Mutating a helical minibinder against a bacterial metal-binding protein

The target is a metal-binding protein from the Terrabacteria group, or possibly one domain of it: MDKLYKLIDDKGNEYLSKDKGKYGGYNGKEKIYGRLDCKSANSWIEKGYYVDKRVFFASEYDAVMAGFRPCGYCMREKYLLWKSDPIKFKESIINQNKDMEM

The starting design is a minibinder of 74 residues: SVVERAKAIFEEYAEEAKGKSPYEVAEIQHRANDAVVELLFGRASDEEIDELFEFGKALFEKVAEENEKLKAAQ

The predicted pose of the binder on its target:
Amino acid sequence: MDKLYKLIDDKGNEYLSKDKGKYGGYNGKEKIYGRLDCKSANSWIEKGYYVDKRVFFASEYDAVMAGFRPCGYCMREKYLLWKSDPIKFKESIINQNKDMEM
Amino acid sequence: SVVERAKAIFEEYAEEAKGKSPYEVAEIQHRANDAVVELLFGRASDEEIDELFEFGKALFEKVAEENEKLKAAQ
């Protein structure tokens, strides 16, 4: 039986997929997204601490639009930008997505 | 030094995590990692920051183990 992952779209809606997507997330008191290979998140996943809060994203755009902020461990520069100016951070992700569509 | 301060930050947050639920422990470590990044960015190499995160990770793993032992002893 294939494993299904819980993903979140750019409107914050949950859906199930066989495809894990590009980014991982923690949907708890804080909403945090990060790289799939994040050592900090993976350490807790291996211990079972993340299980109920673990979510995934098809893209960084989806994560940011759903209200998730960058992980301070694996996405240090983006975390700092988000912390200092969350509106500018979100705009940079939106503009990055428009460039990909062109 | 900024390295000694970073270790102190991890130790302070690890103390806060004692006796907490698994989700609380993970959330406290997220805050600790964030605080250390804010301290060290531009002041330490990526390698130095990674080594400090391994220090913090080991510290929080020990706290999580002790929390489980305390719960199991009841």
């Amino acid at each position: 039986m294939d494993k299904l992952y819980k993903l979140i779209d750019d409107k914050g809606n949950e859906y199930l997929s066989k495809d894990k997507g590009k980014y991982g997330g923690y949907n708890g008191k804080e909403k945090i997204y990060g790289r799939l290979d994040c050592k900090s998140a993976n350490s807790w996943i291996e211990k079972g601490y993340y299980v109920d809060k673990r979510v995934f994203f098809a893209s960084e755009y989806d994560a940011v639009m759903a209200g998730f902020r960058p992980c301070g461990y694996c996405m240090r520069e983006k975390y700092l930008l988000w912390k200092s100016d969350p509106i500018k951070f979100k705009e940079s992700i939106i503009n990055q997505n428009k460039d990909m569509e062109m | 030094s900024v390295v000694e301060r970073a270790k102190a930050i991890f130790e302070e947050y690890a103390e806060e995590a004692k006796g907490k639920s698994p989700y609380e422990v993970a959330e406290i470590q997220h805050r600790a990692n964030d605080a250390v990044v804010e301290l060290l960015f531009g002041r330490a190499s990526d390698e130095e920051i990674d080594e400090l995160f391994e220090f913090g990770k080991a510290l929080f793993e020990k706290v999580a183990e002790e929390n489980e032992k305390l719960k199991a002893a009841q």

The binder's second and third helices face a mostly helical site. On the target, Trp44, Tyr26, Tyr49 and Tyr50 form an aromatic patch, while Tyr73, Arg76, Tyr79 and Leu80 provide a further surface. All structures and binding outcomes here are computed, not measured. Each candidate carries mutations in the binder and is compared with the reference, the best design so far.

The first candidate is Ile49→Val + Ala64→Ser. Ile49 rests on target Arg76, and Ala64 on target Trp44 and Tyr49. The predicted consequence is weakened binding. No reliable bound arrangement emerges, so there are no new contacts to explain the result, and the starting design remains the reference.

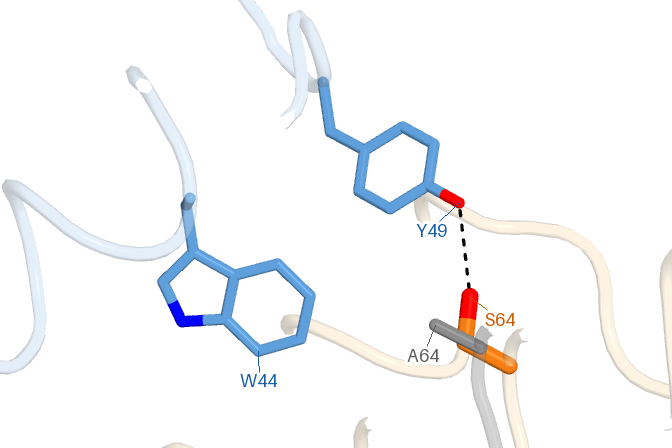
Ala64→Ser beside target Trp44 and Tyr49, with the old side chain gray, the new one orange and target residues blue. Each close-up shows one of several predicted models, with close polar atoms joined by dashes; the text follows the consensus of the predictions, so the two can differ.

In Ala26→Ile + Gln29→His, the original alanine touches target Trp44 and Tyr50, and the glutamine lies against Trp44 and hydrogen-bonds to it. Predicted affinity stands far above that of the reference. His29 keeps the glutamine's contacts, while Ile26 additionally reaches target Tyr26 and Tyr49. A larger nonpolar side chain probably fills the aromatic patch better, although histidine may also contribute. Both mutations are carried forward.

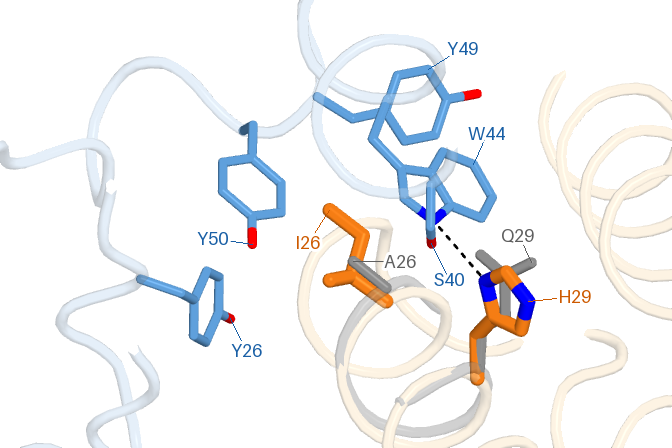
Ala26→Ile + Gln29→His with target Tyr26, Trp44, Tyr49 and Tyr50.

Glu61→Arg + Ala64→Val replaces a glutamate that hydrogen-bonds to target Ser43 and touches Lys47, along with the alanine beside target Trp44 and Tyr49. Here, modelled binding stays about where it was. Arg61 loses the hydrogen bond and brings positive charge near target Lys47, while Val64 keeps the alanine's partners. Small shifts elsewhere may compensate. The reference is unchanged.

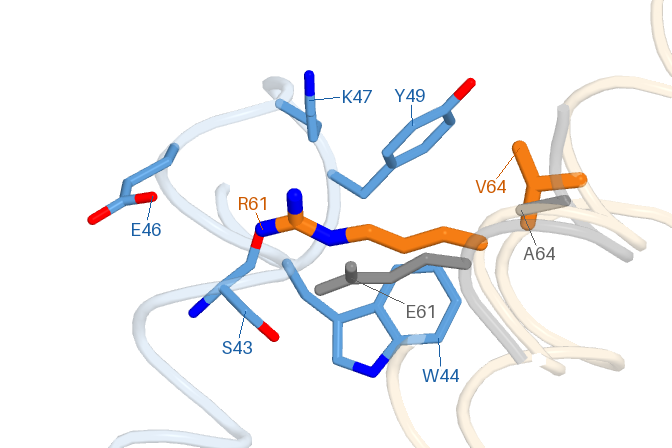
Glu61→Arg + Ala64→Val with target Ser43, Trp44, Lys47 and Tyr49.

Next comes Tyr23→Gln + Ile26→Ala. Tyr23 packs against target Tyr26, Tyr50 and Lys53 and hydrogen-bonds to the Asp52 backbone, while Ile26 sits in the aromatic patch. The pair is predicted to weaken binding and is discarded. Gln23 retains only target Lys53, and Ala26 only Trp44 and Tyr50, suggesting that too much packing is lost.

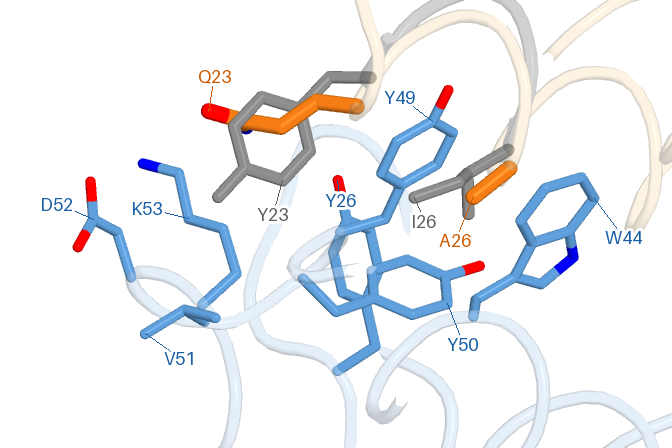
Tyr23→Gln + Ile26→Ala with target Tyr26, Trp44, Tyr50 and Lys53.

Tyr23→Gln + Phe53→Ile removes the same tyrosine together with a phenylalanine that lies on target Tyr73. Computed affinity falls below that of the reference. Ile53 still meets Tyr73, but Gln23 only grazes target Tyr26 and Lys53. Lost tyrosine contacts are a plausible cause, though the effects cannot be separated. Neither mutation is kept.

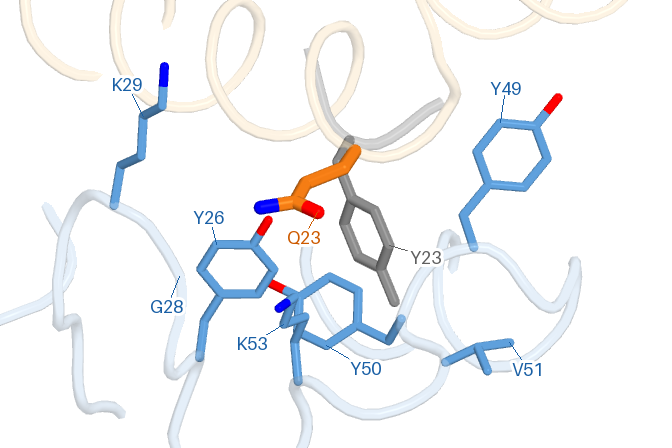
Tyr23→Gln with target Tyr26, Tyr50 and Lys53.

Lys57→Ile + Glu61→Leu changes two residues of the third helix. Lys57 only brushes target Lys39, Ser40, Ser43 and Tyr73, while Glu61 contacts Ser43 and Lys47. With this pair, predicted binding gets better. Ile57 settles against target Lys39, Ser40 and Tyr73, and Leu61 against Ser43 and Trp44. Nonpolar side chains likely cover this surface at less cost than charged ones, which must shed water. This candidate becomes the reference.

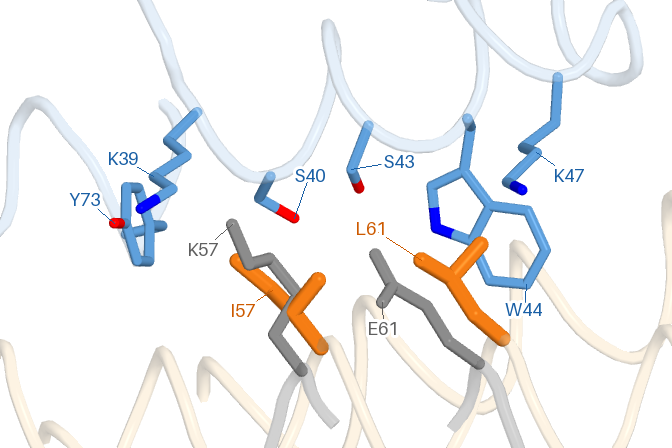
Lys57→Ile + Glu61→Leu with target Lys39, Ser40, Ser43, Trp44 and Tyr73.

In His29→Arg + Glu38→Lys, the histidine packs and hydrogen-bonds with target Trp44. The glutamate does likewise with target Tyr79 and forms a salt bridge with Lys83. The modelled consequence is weaker binding, so the reference stays. Arg29 still touches Trp44 but now hydrogen-bonds to target Ser40 and Ser43, whereas Lys38 merely skims Leu80. Reversing the charge that paired with Lys83 may outweigh the new bonds.

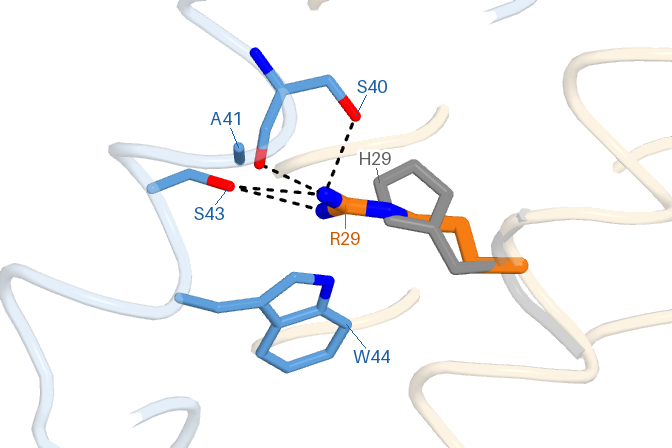
His29→Arg with target Ser40, Ser43 and Trp44.

Ile26→Val + Phe60→Glu alters two binder residues that touch target Trp44. Expected affinity stands below that of the reference, and the candidate is set aside. Both replacements keep their partners, but binder Tyr23 loses contact with target Tyr26 and Tyr50. A carboxylate is probably a poorer neighbor for the tryptophan ring than phenylalanine, and the shorter valine may add to the loss.

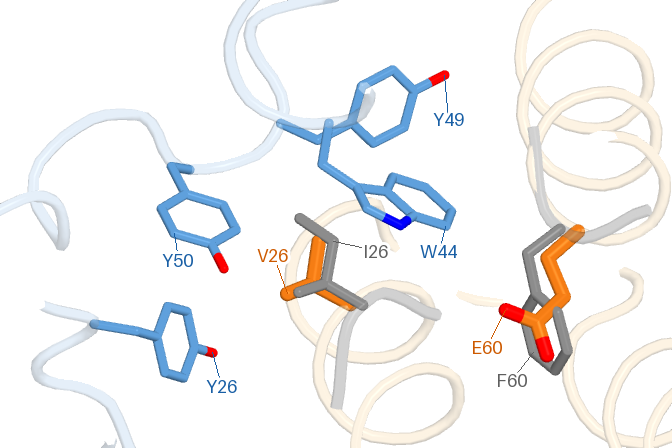
Ile26→Val + Phe60→Glu with target Tyr26, Trp44, Tyr49 and Tyr50.

Pro22→Ala + Ile26→Thr changes the proline on target Tyr49 and the isoleucine in the aromatic patch. In this case, computed binding gets worse. Ala22 still touches Tyr49, but Thr26 loses target Tyr26 and Tyr49, and binder Tyr23 again gives up packing. Threonine is branched like isoleucine, yet may be too small and polar here. Both mutations are dropped.

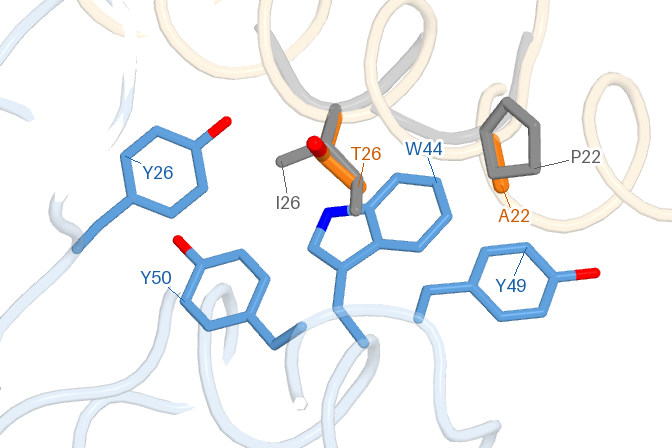
Pro22→Ala + Ile26→Thr with target Tyr26, Trp44, Tyr49 and Tyr50.

Tyr23→Glu + Ile26→Ala again alters the isoleucine, along with a tyrosine that now touches target Tyr26, Tyr50, Asp52 and Lys53 and bonds to the nearby backbone. The predicted result is weakened binding. Glu23 makes a salt bridge with target Lys53, while Ala26 reaches only Trp44 and Tyr50. The ion pair apparently cannot repay the lost packing, and the reference holds.

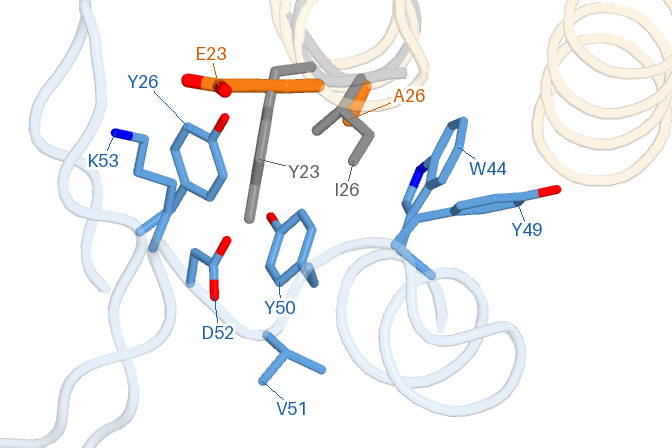
Tyr23→Glu + Ile26→Ala with target Tyr26, Trp44, Tyr50 and Lys53.

Pro22→Met + Tyr23→Asp replaces that tyrosine and the neighboring proline on target Tyr49. Modelled affinity stands about level with that of the reference, which is retained. Met22 touches both target Tyr49 and Trp44. Asp23 pairs with target Lys53 but also lies near the like-charged Asp52. Added methionine packing may offset the missing ring.

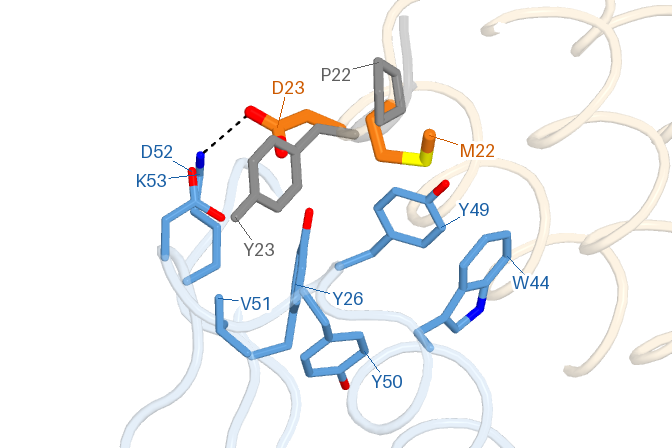
Pro22→Met + Tyr23→Asp with target Trp44, Tyr49, Asp52 and Lys53.

The next candidate is Glu27→Asp + Asp46→Gln + Phe53→Leu. Glu27 packs on target Tyr26 and hydrogen-bonds to it and to the Lys29 backbone. Asp46 forms a salt bridge with target Arg76, and Phe53 touches Tyr73 and Arg76. With these three, predicted binding gets far better. Asp27 keeps only the bond to Tyr26, Gln46 hydrogen-bonds to Arg76, and Leu53 touches only Tyr73. These sparser contacts do not explain the gain. Binder Val37 and Phe41 newly pack on target Leu80 and Arg76, respectively, so the helices may seat better. All three mutations enter the reference.

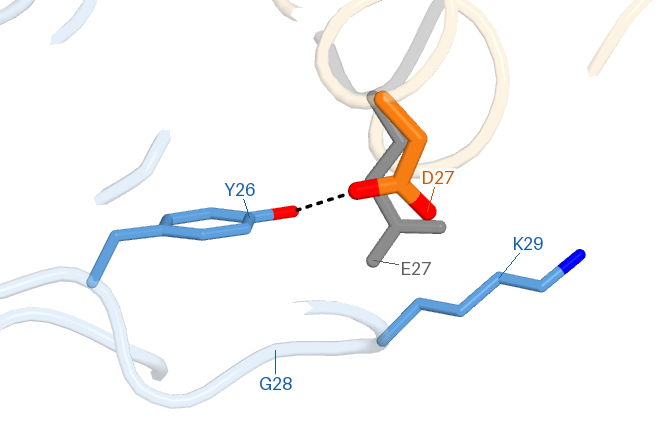
Glu27→Asp with target Tyr26 and Lys29.

Val25→Leu + Ala64→Trp enlarges two binder residues that rest on target Trp44. The computed consequence is essentially preserved binding. Leu25 stays on Trp44 and Trp64 also reaches target Lys47 and Tyr49, but binder His29 no longer packs on Trp44. The extra bulk seems to trade one contact for another, and is not adopted.

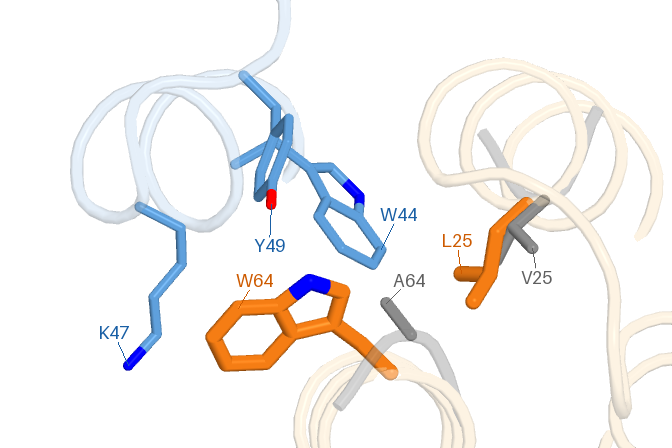
Val25→Leu + Ala64→Trp with target Trp44, Lys47 and Tyr49.

In Tyr23→Asn + Ile26→Val, the tyrosine starts against target Tyr26, Tyr50 and Lys53, and the isoleucine against Tyr26, Trp44 and Tyr50. Predicted affinity is roughly level with that of the reference, which stays. Asn23 hydrogen-bonds to target Asp52, and Val26 keeps the isoleucine's partners. The tyrosine thus appears replaceable, and the earlier loss with Val26 may owe more to Phe60→Glu.

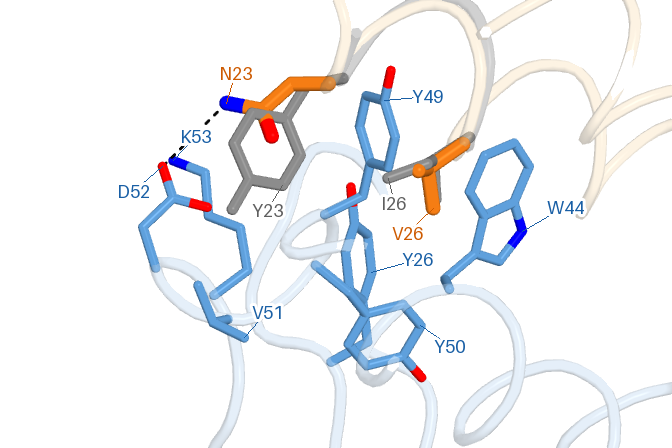
Tyr23→Asn + Ile26→Val with target Tyr26, Trp44, Tyr50 and Asp52.

His30→Leu + Glu54→Trp replaces a histidine lying on target Tyr26 and Ile32 and a glutamate salt-bridged to target Lys39. For this pair, modelled binding gets worse. Leu30 keeps the histidine's partners, and Trp54 touches Lys39 but cannot form the salt bridge. That missing ion pair is a possible cause, and neither mutation is retained.

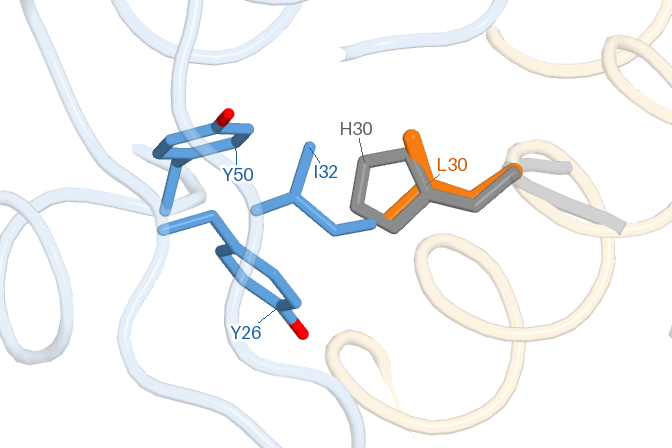
His30→Leu with target Tyr26, Ile32 and Tyr50.

Ile26→Ala + Leu61→Lys changes the isoleucine in the aromatic patch and the leucine on target Ser43 and Trp44. The expected consequence is weakened binding. Ala26 touches only Trp44, and Lys61 makes just glancing contact with target Ser43, Trp44 and Glu46. Thinner nonpolar cover around the tryptophan is the likely reason, and the candidate is discarded.

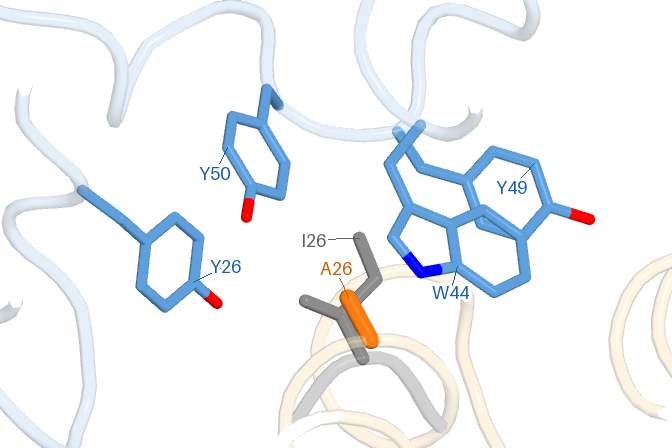
Ile26→Ala with target Tyr26, Trp44, Tyr49 and Tyr50.

The best design overall carries Ala26→Ile + Glu27→Asp + Gln29→His + Asp46→Gln + Phe53→Leu + Lys57→Ile + Glu61→Leu. Its interface is confidently modelled, and it is predicted to bind far better than the starting design.

Its sequence is: SVVERAKAIFEEYAEEAKGKSPYEVIDIHHRANDAVVELLFGRASQEEIDELLEFGIALFLKVAEENEKLKAAQ

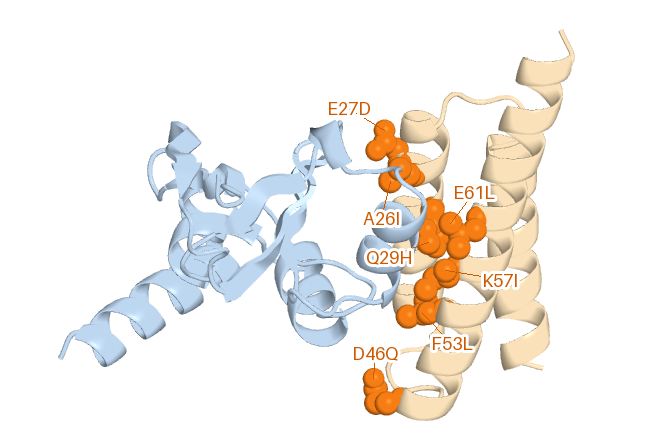
The whole final complex, with the target pale blue, the binder pale orange and side chains that differ from the start as orange spheres.

The predictions favor nonpolar packing around target Trp44 and the nearby tyrosines. Binder position 26 suits isoleucine, with valine tolerated in one pairing, and is supported by His29, Phe60 and Leu61. Binder Ile57 and Leu53 supply aliphatic contacts with target Tyr73, while Val37, Phe41 and Ile49 cover the surface around target Arg76. Position 23 works with tyrosine, though aspartate and asparagine hold level in the pairings tried.

The favored design also matches the target's positive charges, pairing binder Asp34, Glu38, Asp50 and Glu54 with target Arg69, Lys83, Arg76 and Lys39, respectively. Binder Asp27 and Gln46 hydrogen-bond to target Tyr26 and Arg76. Because mutations always came in groups, individual roles remain inferences. With that caution, the predictions argue against alanine or threonine at binder position 26, glutamine at 23, a charge in place of Phe60 or Leu61, and giving up the glutamates at 38 and 54, and they show no benefit from extra bulk at 25 and 64.